Side-chain requirements for a minibinder against a FeoA-like protein

The target was a ferrous iron transporter FeoA-like domain-containing protein from Phycisphaerales: MVATESQQVYTVGVIVTEPTRTKPIRLTQLAQGQSARLDSSSLPDIQTEELRAMGLGPECELRVCKMGEPCIIWLGSGAGGCRIALAKKLADHLHVRPC

The starting design was a 92-residue minibinder: SPGLLIDIYMALQDKLEELGYIPSEKEVEEIVDEVLRKFREEKGVNLSRDFVRRFLRAIIKGDYKEMEKVIREFRKENPEASPRDHFPLHLN

Predicted structure:
């Protein structure tokens, strides 16, 4: 089994594969119910900072609750998260790594 | 209650997905009836029929101006429900 972005580390007589980082995809390419971590934003800096202030910043955990227009994204882990309604046109500029 | 607006949106969207096509006017009223009943029975909340119908129609059309207007009127009438409903449809 070989992943396209895997990095292999050798010890004597044993191959140890490090976890493969998934290729970033657009948030709108996630399936409903799928989890991911935010990788990057191609939105203007002001908009990127506004989303970050709501909790949608680098490496944040998210899950797609509803892939509608707008889509509903759950941010956080456990019971302390919140939900954000996000237009797909904004979500198209957010890249994520599926978990 | 917090998050009520998103709960209503998700309930409406679930009904549209179950149907699988653009509802007729009769089916719009049936969806509205079901959502009104659900929120009354499950959350003890009596929603306005006009609000739910307008929200549903805005969702069907993808009409963000109408959606924002309906949401603004909802928040005005339900100030306790708004703190956890983040709808950043546009950031400009």
């Amino acid at each position: 089994m070989v992943a396209t972005e895997s990095q292999q580390v050798y010890t004597v007589g044993v191959i140890v594969t490090e976890p493969t980082r998934t290729k970033p995809i657009r948030l709108t390419q996630l399936a409903q119910g799928q989890s991911a971590r935010l990788d990057s934003s191609s939105l203007p800096d002001i908009q990127t900072e506004e989303l970050r202030a709501m909790g949608l910043g680098p490496e944040c955990e998210l899950r797609v609750c509803k892939m509608g227009e707008p889509c509903i994204i759950w941010l956080g882990s456990g019971a302390g998260g919140c939900r954000i309604a996000l237009a797909k046109k904004l979500a198209d500029h957010l890249h994520v790594r599926p978990c | 209650s917090p998050g009520l607006l998103i709960d209503i949106y998700m309930a409406l969207q679930d009904k549209l997905e179950e149907l699988g096509y653009i509802p007729s006017e009769k089916e719009v009223e049936e969806i509205v009836d079901e959502v009104l009943r659900k929120f009354r029975e499950e959350k003890g909340v009596n929603l306005s029929r006009d609000f739910v119908r307008r929200f549903l129609r805005a969702i069907i059309k993808g009409d963000y101006k109408e959606m924002e207007k309906v949401i603004r009127e909802f928040r005005k009438e339900n100030p306790e429900a708004s703190p956890r409903d983040h709808f950043p449809l546009h950031l400009n």

The site centred on the target strands bearing Lys66, Ile72 and Arg83 to Leu86, flanked by a loop containing Glu69 and Pro70 and a helical patch containing Leu51, Met54 and Leu90. The binder engaged it mainly through its first helix and a short strand near its C terminus. All structures and binding effects described here were computed rather than measured. Each candidate was compared with its parent, the best design up to that point.

The first candidate combined Gln13 to Glu with Met67 to Ile and was a far poorer predicted binder. In the parent, Gln13 on the first helix lay against target Lys66, while Met67 on the fourth helix only grazed target Pro70. The candidate could not be placed reliably, and the old contacts did not explain the loss or show which mutation caused it.

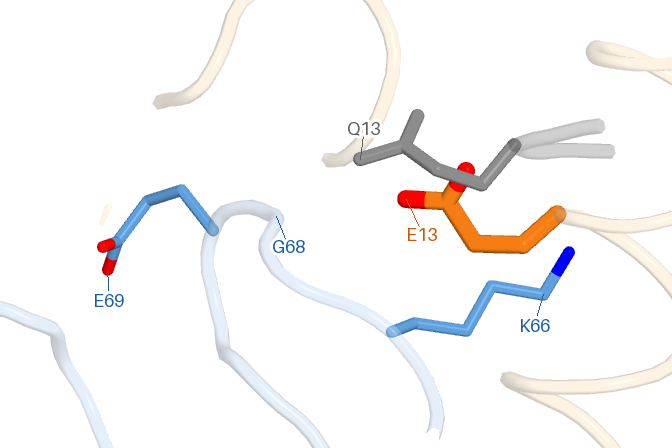
Gln13 to Glu, with the old side chain in gray, the new one in orange, and target Lys66, Gly68 and Glu69 in blue. Throughout, dashed lines are the polar contacts of just the one model drawn; the text goes by what most predictions agree on, which may be fewer bonds.

Ile6 to Glu, in the first helix, was computed to be strongly unfavorable. The isoleucine had rested against target Ile72 and Arg83, and no dependable pose emerged for the glutamate. Although a nearby arginine might seem to invite an acid, this position probably needed a nonpolar group to cover Ile72.

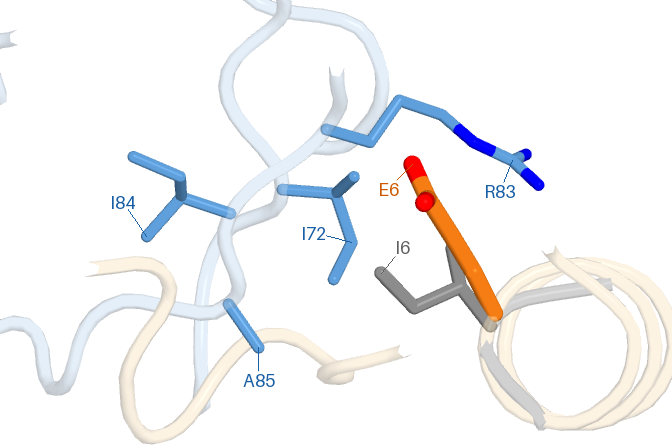
Ile6 to Glu overlaid on the parent's pose, with target Ile72, Arg83, Ile84 and Ala85.

With Asp14 to Tyr, the modelled interaction became weaker. The aspartate had formed a salt bridge from the first helix to target Lys66, which a neutral ring could not reproduce. Loss of that charge was the likely cause, though the tyrosine's own placement was uncertain.

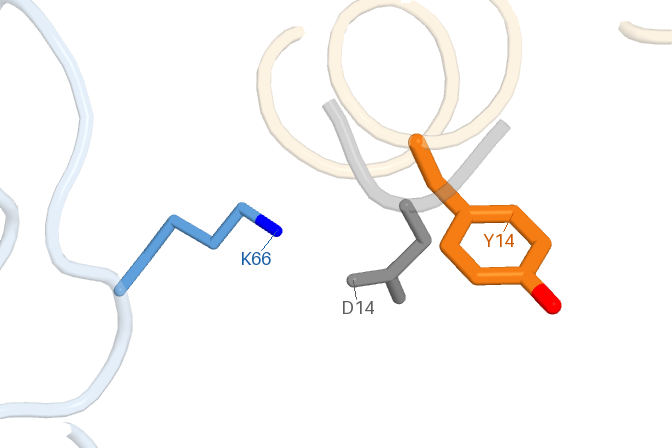
Asp14 to Tyr beside target Lys66.

Tyr9 to Glu was far inferior by the score. From the first helix, the tyrosine had covered target Pro70 and Ile72 and hydrogen-bonded to the backbone of Glu69 and Pro70. Glutamate offers neither a broad ring nor a hydroxyl donor, which may explain why no convincing complex was obtained.

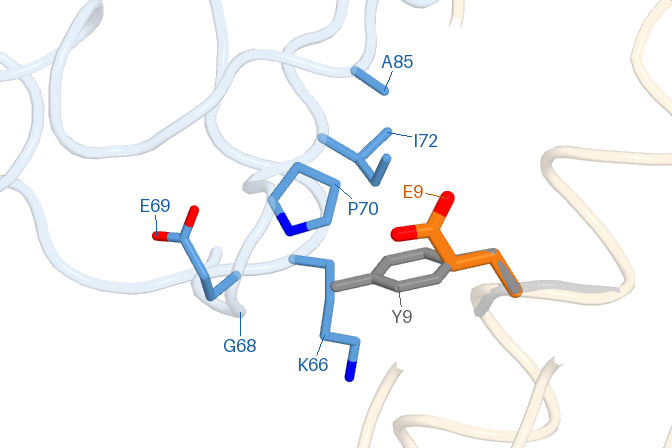
Tyr9 to Glu overlaid on the parent's pose, with target Glu69, Pro70 and Ile72.

Changing Asp7 to Gln gave a much poorer predicted binder. This first-helix aspartate had been salt-bridged to target Arg83, and without it the binding mode became unclear. Since glutamine is polar but uncharged, hydrogen-bonding capacity alone appeared insufficient here.

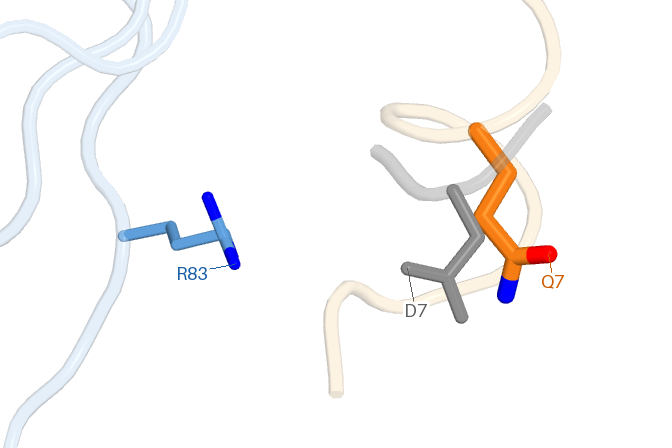
Asp7 to Gln beside target Arg83.

Ile6 to Asp together with His90 to Asp greatly weakened the modelled interaction. Binder His90, in the C-terminal loop, had no persistent partner, whereas Ile6 had lain on target Ile72 and Arg83. The new contacts could not be established. An acid at position 6 was the likelier cause, by analogy with glutamate, but the mutations were not separated.

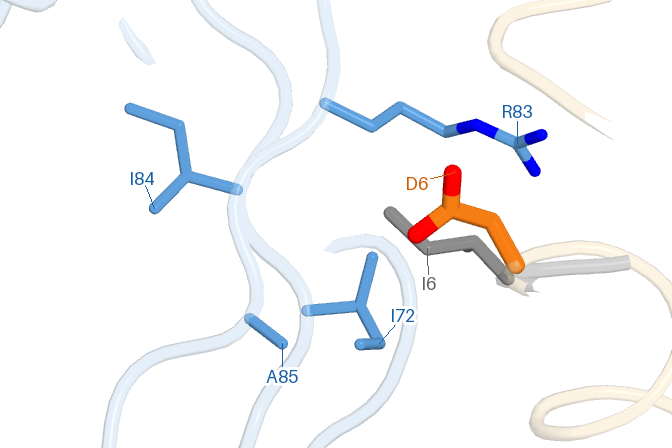
Ile6 to Asp overlaid on the parent's pose, with target Ile72 and Arg83.

Another candidate paired Ile6 to Glu with Arg84 to Tyr and was markedly inferior by the score. Binder Arg84, in the loop before the strand, had only brushed target Arg83. The pose was again unreliable, so the tyrosine evidently failed to offset the damage already seen with Glu6 alone.

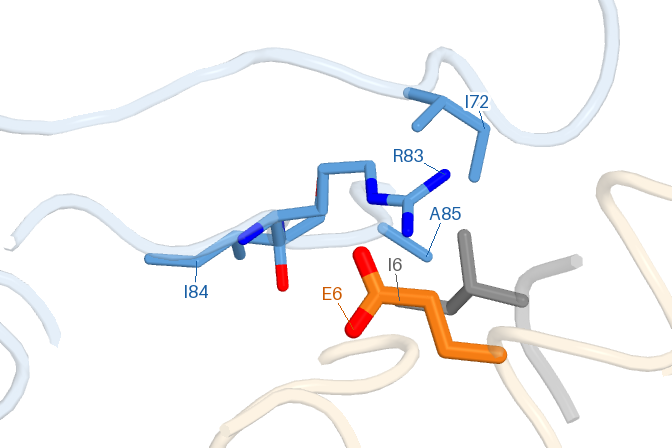
Ile6 to Glu among target Ile72, Arg83, Ile84 and Ala85.

The combination of Asp14 to Phe and Leu89 to Ile was computed to be highly unfavorable. It removed the aspartate's salt bridge to target Lys66 and altered a loop residue with only marginal contact to target Leu90. The drop exceeded that for Tyr14, but without a trustworthy structure or separate mutations the difference remained unexplained.

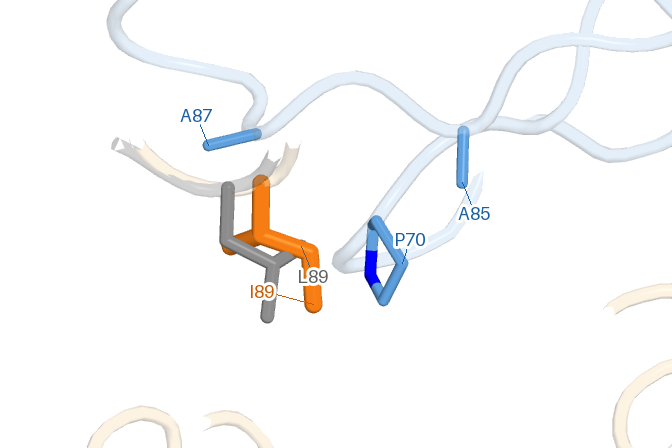
Leu89 to Ile with target Pro70, Ala85 and Ala87.

Glu17 to Tyr made the modelled interaction much weaker. Glu17, a helical turn beyond Asp14, had also paired with target Lys66, and the tyrosine variant had no well-defined pose. The lysine seemed to require both binder acids, since retaining one did not make up for losing the other.

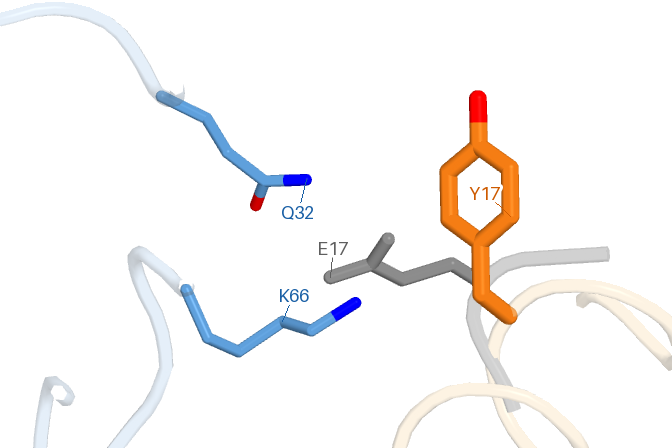
Glu17 to Tyr with target Gln32 and Lys66.

The candidate carrying Met10 to Asn was a far poorer predicted binder. Methionine had reached from the first helix across target Cys65, Lys66 and Ile72. Asparagine could not be positioned with confidence, and it was presumably too short and polar to cover that surface.

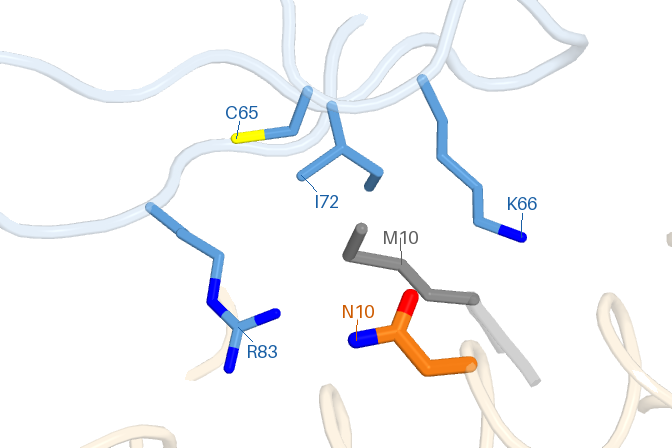
Met10 to Asn with target Cys65, Lys66, Ile72 and Arg83.

In the binder's strand, Phe87 to Ile proved greatly inferior by the score. The phenyl ring had lain against target Pro70 and Ala85, and no credible arrangement was found for its replacement. Because isoleucine is also hydrophobic, the ring's shape or reach probably mattered.

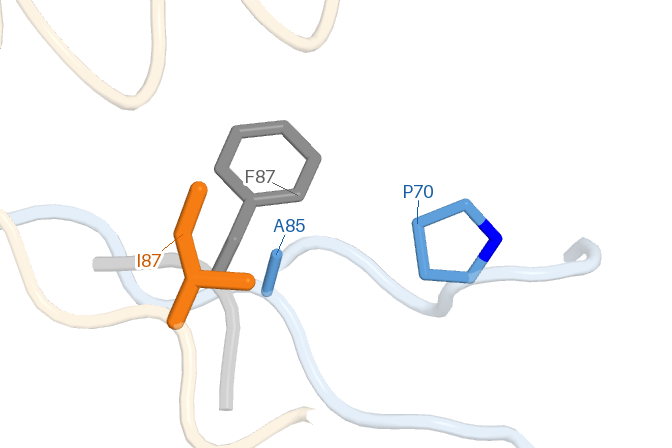
Phe87 to Ile beside target Pro70 and Ala85.

Introducing Ile6 to Pro with Pro88 to Leu was computed to be very unfavorable. Pro88 in the binder's strand had contacted target Met54, Ile84 and Ala85, and the new interface was unresolved. Proline at position 6 could have disturbed the helix and its packing against target Ile72 and Arg83, so the result said little about Leu88 itself.

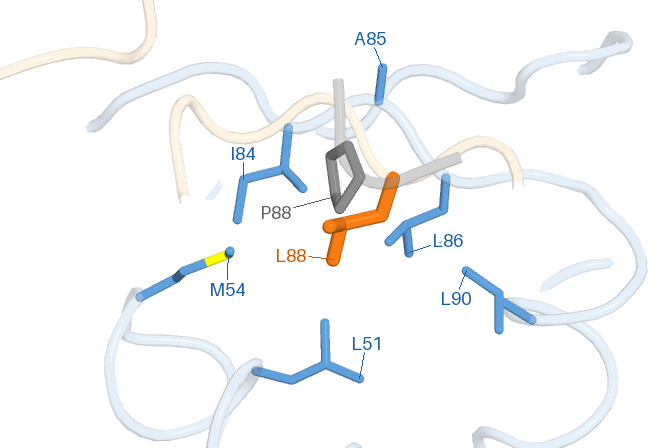
Pro88 to Leu with target Leu51, Met54, Ile84, Ala85 and Leu86.

Arg84 to Asp left predicted binding essentially unchanged. The arginine's glancing contact with target Arg83 disappeared, and the aspartate found no lasting partner. Binder Leu91 also lost its packing against target Leu51 and Leu90, suggesting that these contacts were dispensable. The starting design remained the parent, with no mutation yet retained.

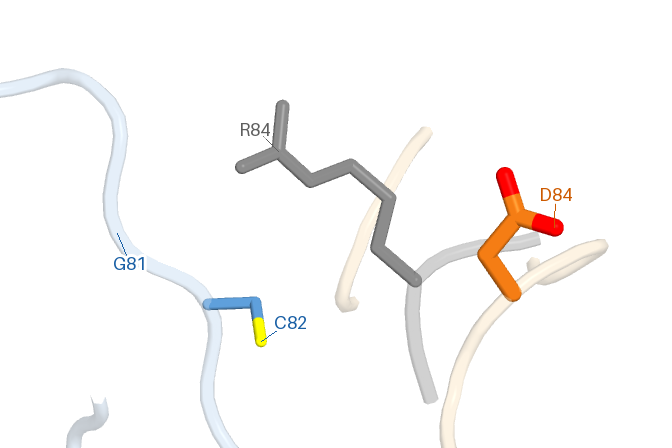
Arg84 to Asp near target Gly81 and Cys82.

Pro88 to Val combined with Leu91 to Pro produced a better predicted binder. Where Pro88 had touched target Met54, Ile84 and Ala85, Val88 nestled against Leu51, Met54 and Leu86 and formed main-chain hydrogen bonds with Ala85 and Ala87. Valine favors strands and has the backbone NH that proline lacks, so it plausibly extended the pairing between the chains. In the binder's following loop, position 91 exchanged target Gln47, Leu51 and Leu90 for Lys89, and binder His90 gained a backbone hydrogen bond to target Gln47. Neither mutation could be credited alone, and both passed into the new parent.

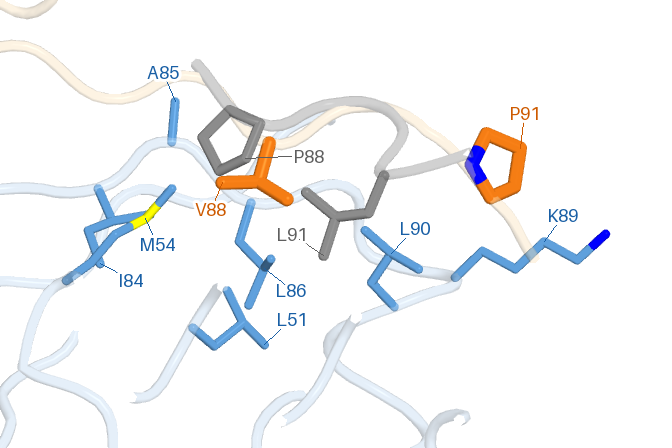
Pro88 to Val and Leu91 to Pro with target Leu51, Met54, Ala85, Leu86 and Lys89.

On this background, Gln13 to Tyr strengthened the modelled interaction. Tyrosine kept the glutamine's contact with target Lys66 and also reached Gly68, where the absence of a side chain may have let the ring lie close. Elsewhere, binder Arg84 settled against target Cys82, hydrogen-bonded to the backbone of Gly80 and paired its main chain with Arg83. The benefit may therefore have come from both local packing and closer seating of the binder. Tyr13 was carried forward.

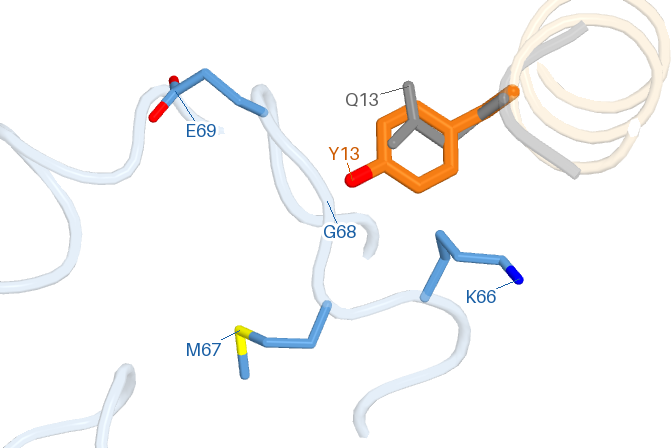
Gln13 to Tyr with target Lys66, Met67, Gly68 and Glu69.

Arg84 to His with Val88 to Tyr was about level with the parent by the score. His84 kept the contacts with target Cys82 and Arg83 but lost the bond to Gly80. Tyr88 preserved the valine's packing and backbone bonds, additionally touched target Gln47, Glu50 and Leu90, and hydrogen-bonded to Glu50. The mutations may have offset each other, or each may have mattered little. Neither was retained.

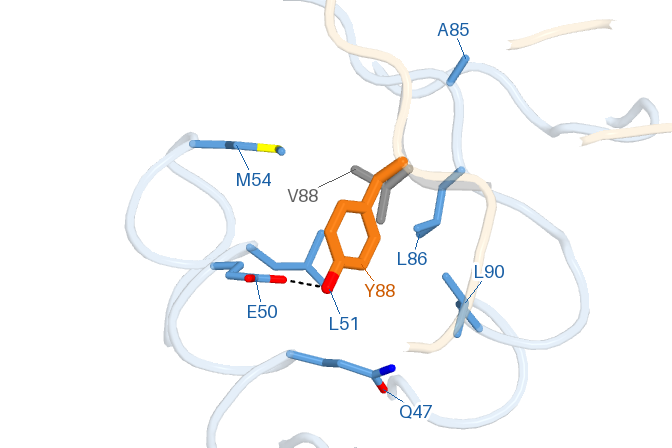
Val88 to Tyr with target Gln47, Glu50, Leu51, Met54, Leu86 and Leu90.

The best design overall carried Gln13 to Tyr, Pro88 to Val and Leu91 to Pro. It had a confidently modelled interface and was a far better predicted binder than the start. Its sequence was: SPGLLIDIYMALYDKLEELGYIPSEKEVEEIVDEVLRKFREEKGVNLSRDFVRRFLRAIIKGDYKEMEKVIREFRKENPEASPRDHFVLHPN

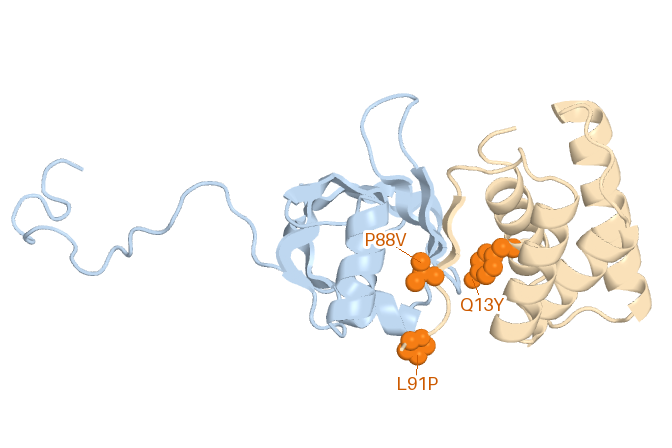
The final complex, with the target in pale blue, the binder in pale orange and the side chains that differ from the start as orange spheres.

Taken together, the predictions favored a binder helix with a nonpolar centre and acidic flanks. Ile6, Tyr9 and Met10 covered the surface around target Ile72, while Asp7 paired with target Arg83, and Asp14 and Glu17 with target Lys66. Tyrosine was preferred to glutamine at binder position 13. The changes to avoid were acids at positions 6 and 9, a short polar residue at 10, and neutral replacements for the salt-bridging acids.

Along the binder's strand, the predictions favored an aromatic ring at position 87 and, in the company of Pro91, a residue at 88 able to pair its backbone with the target strand while covering target Leu51, Met54 and Leu86. Valine met that description, and tyrosine also fitted. Binder position 84 appeared comparatively tolerant, while Tyr64, which contacted target Glu69, Pro70 and Ala87, was never varied and its importance remained untested.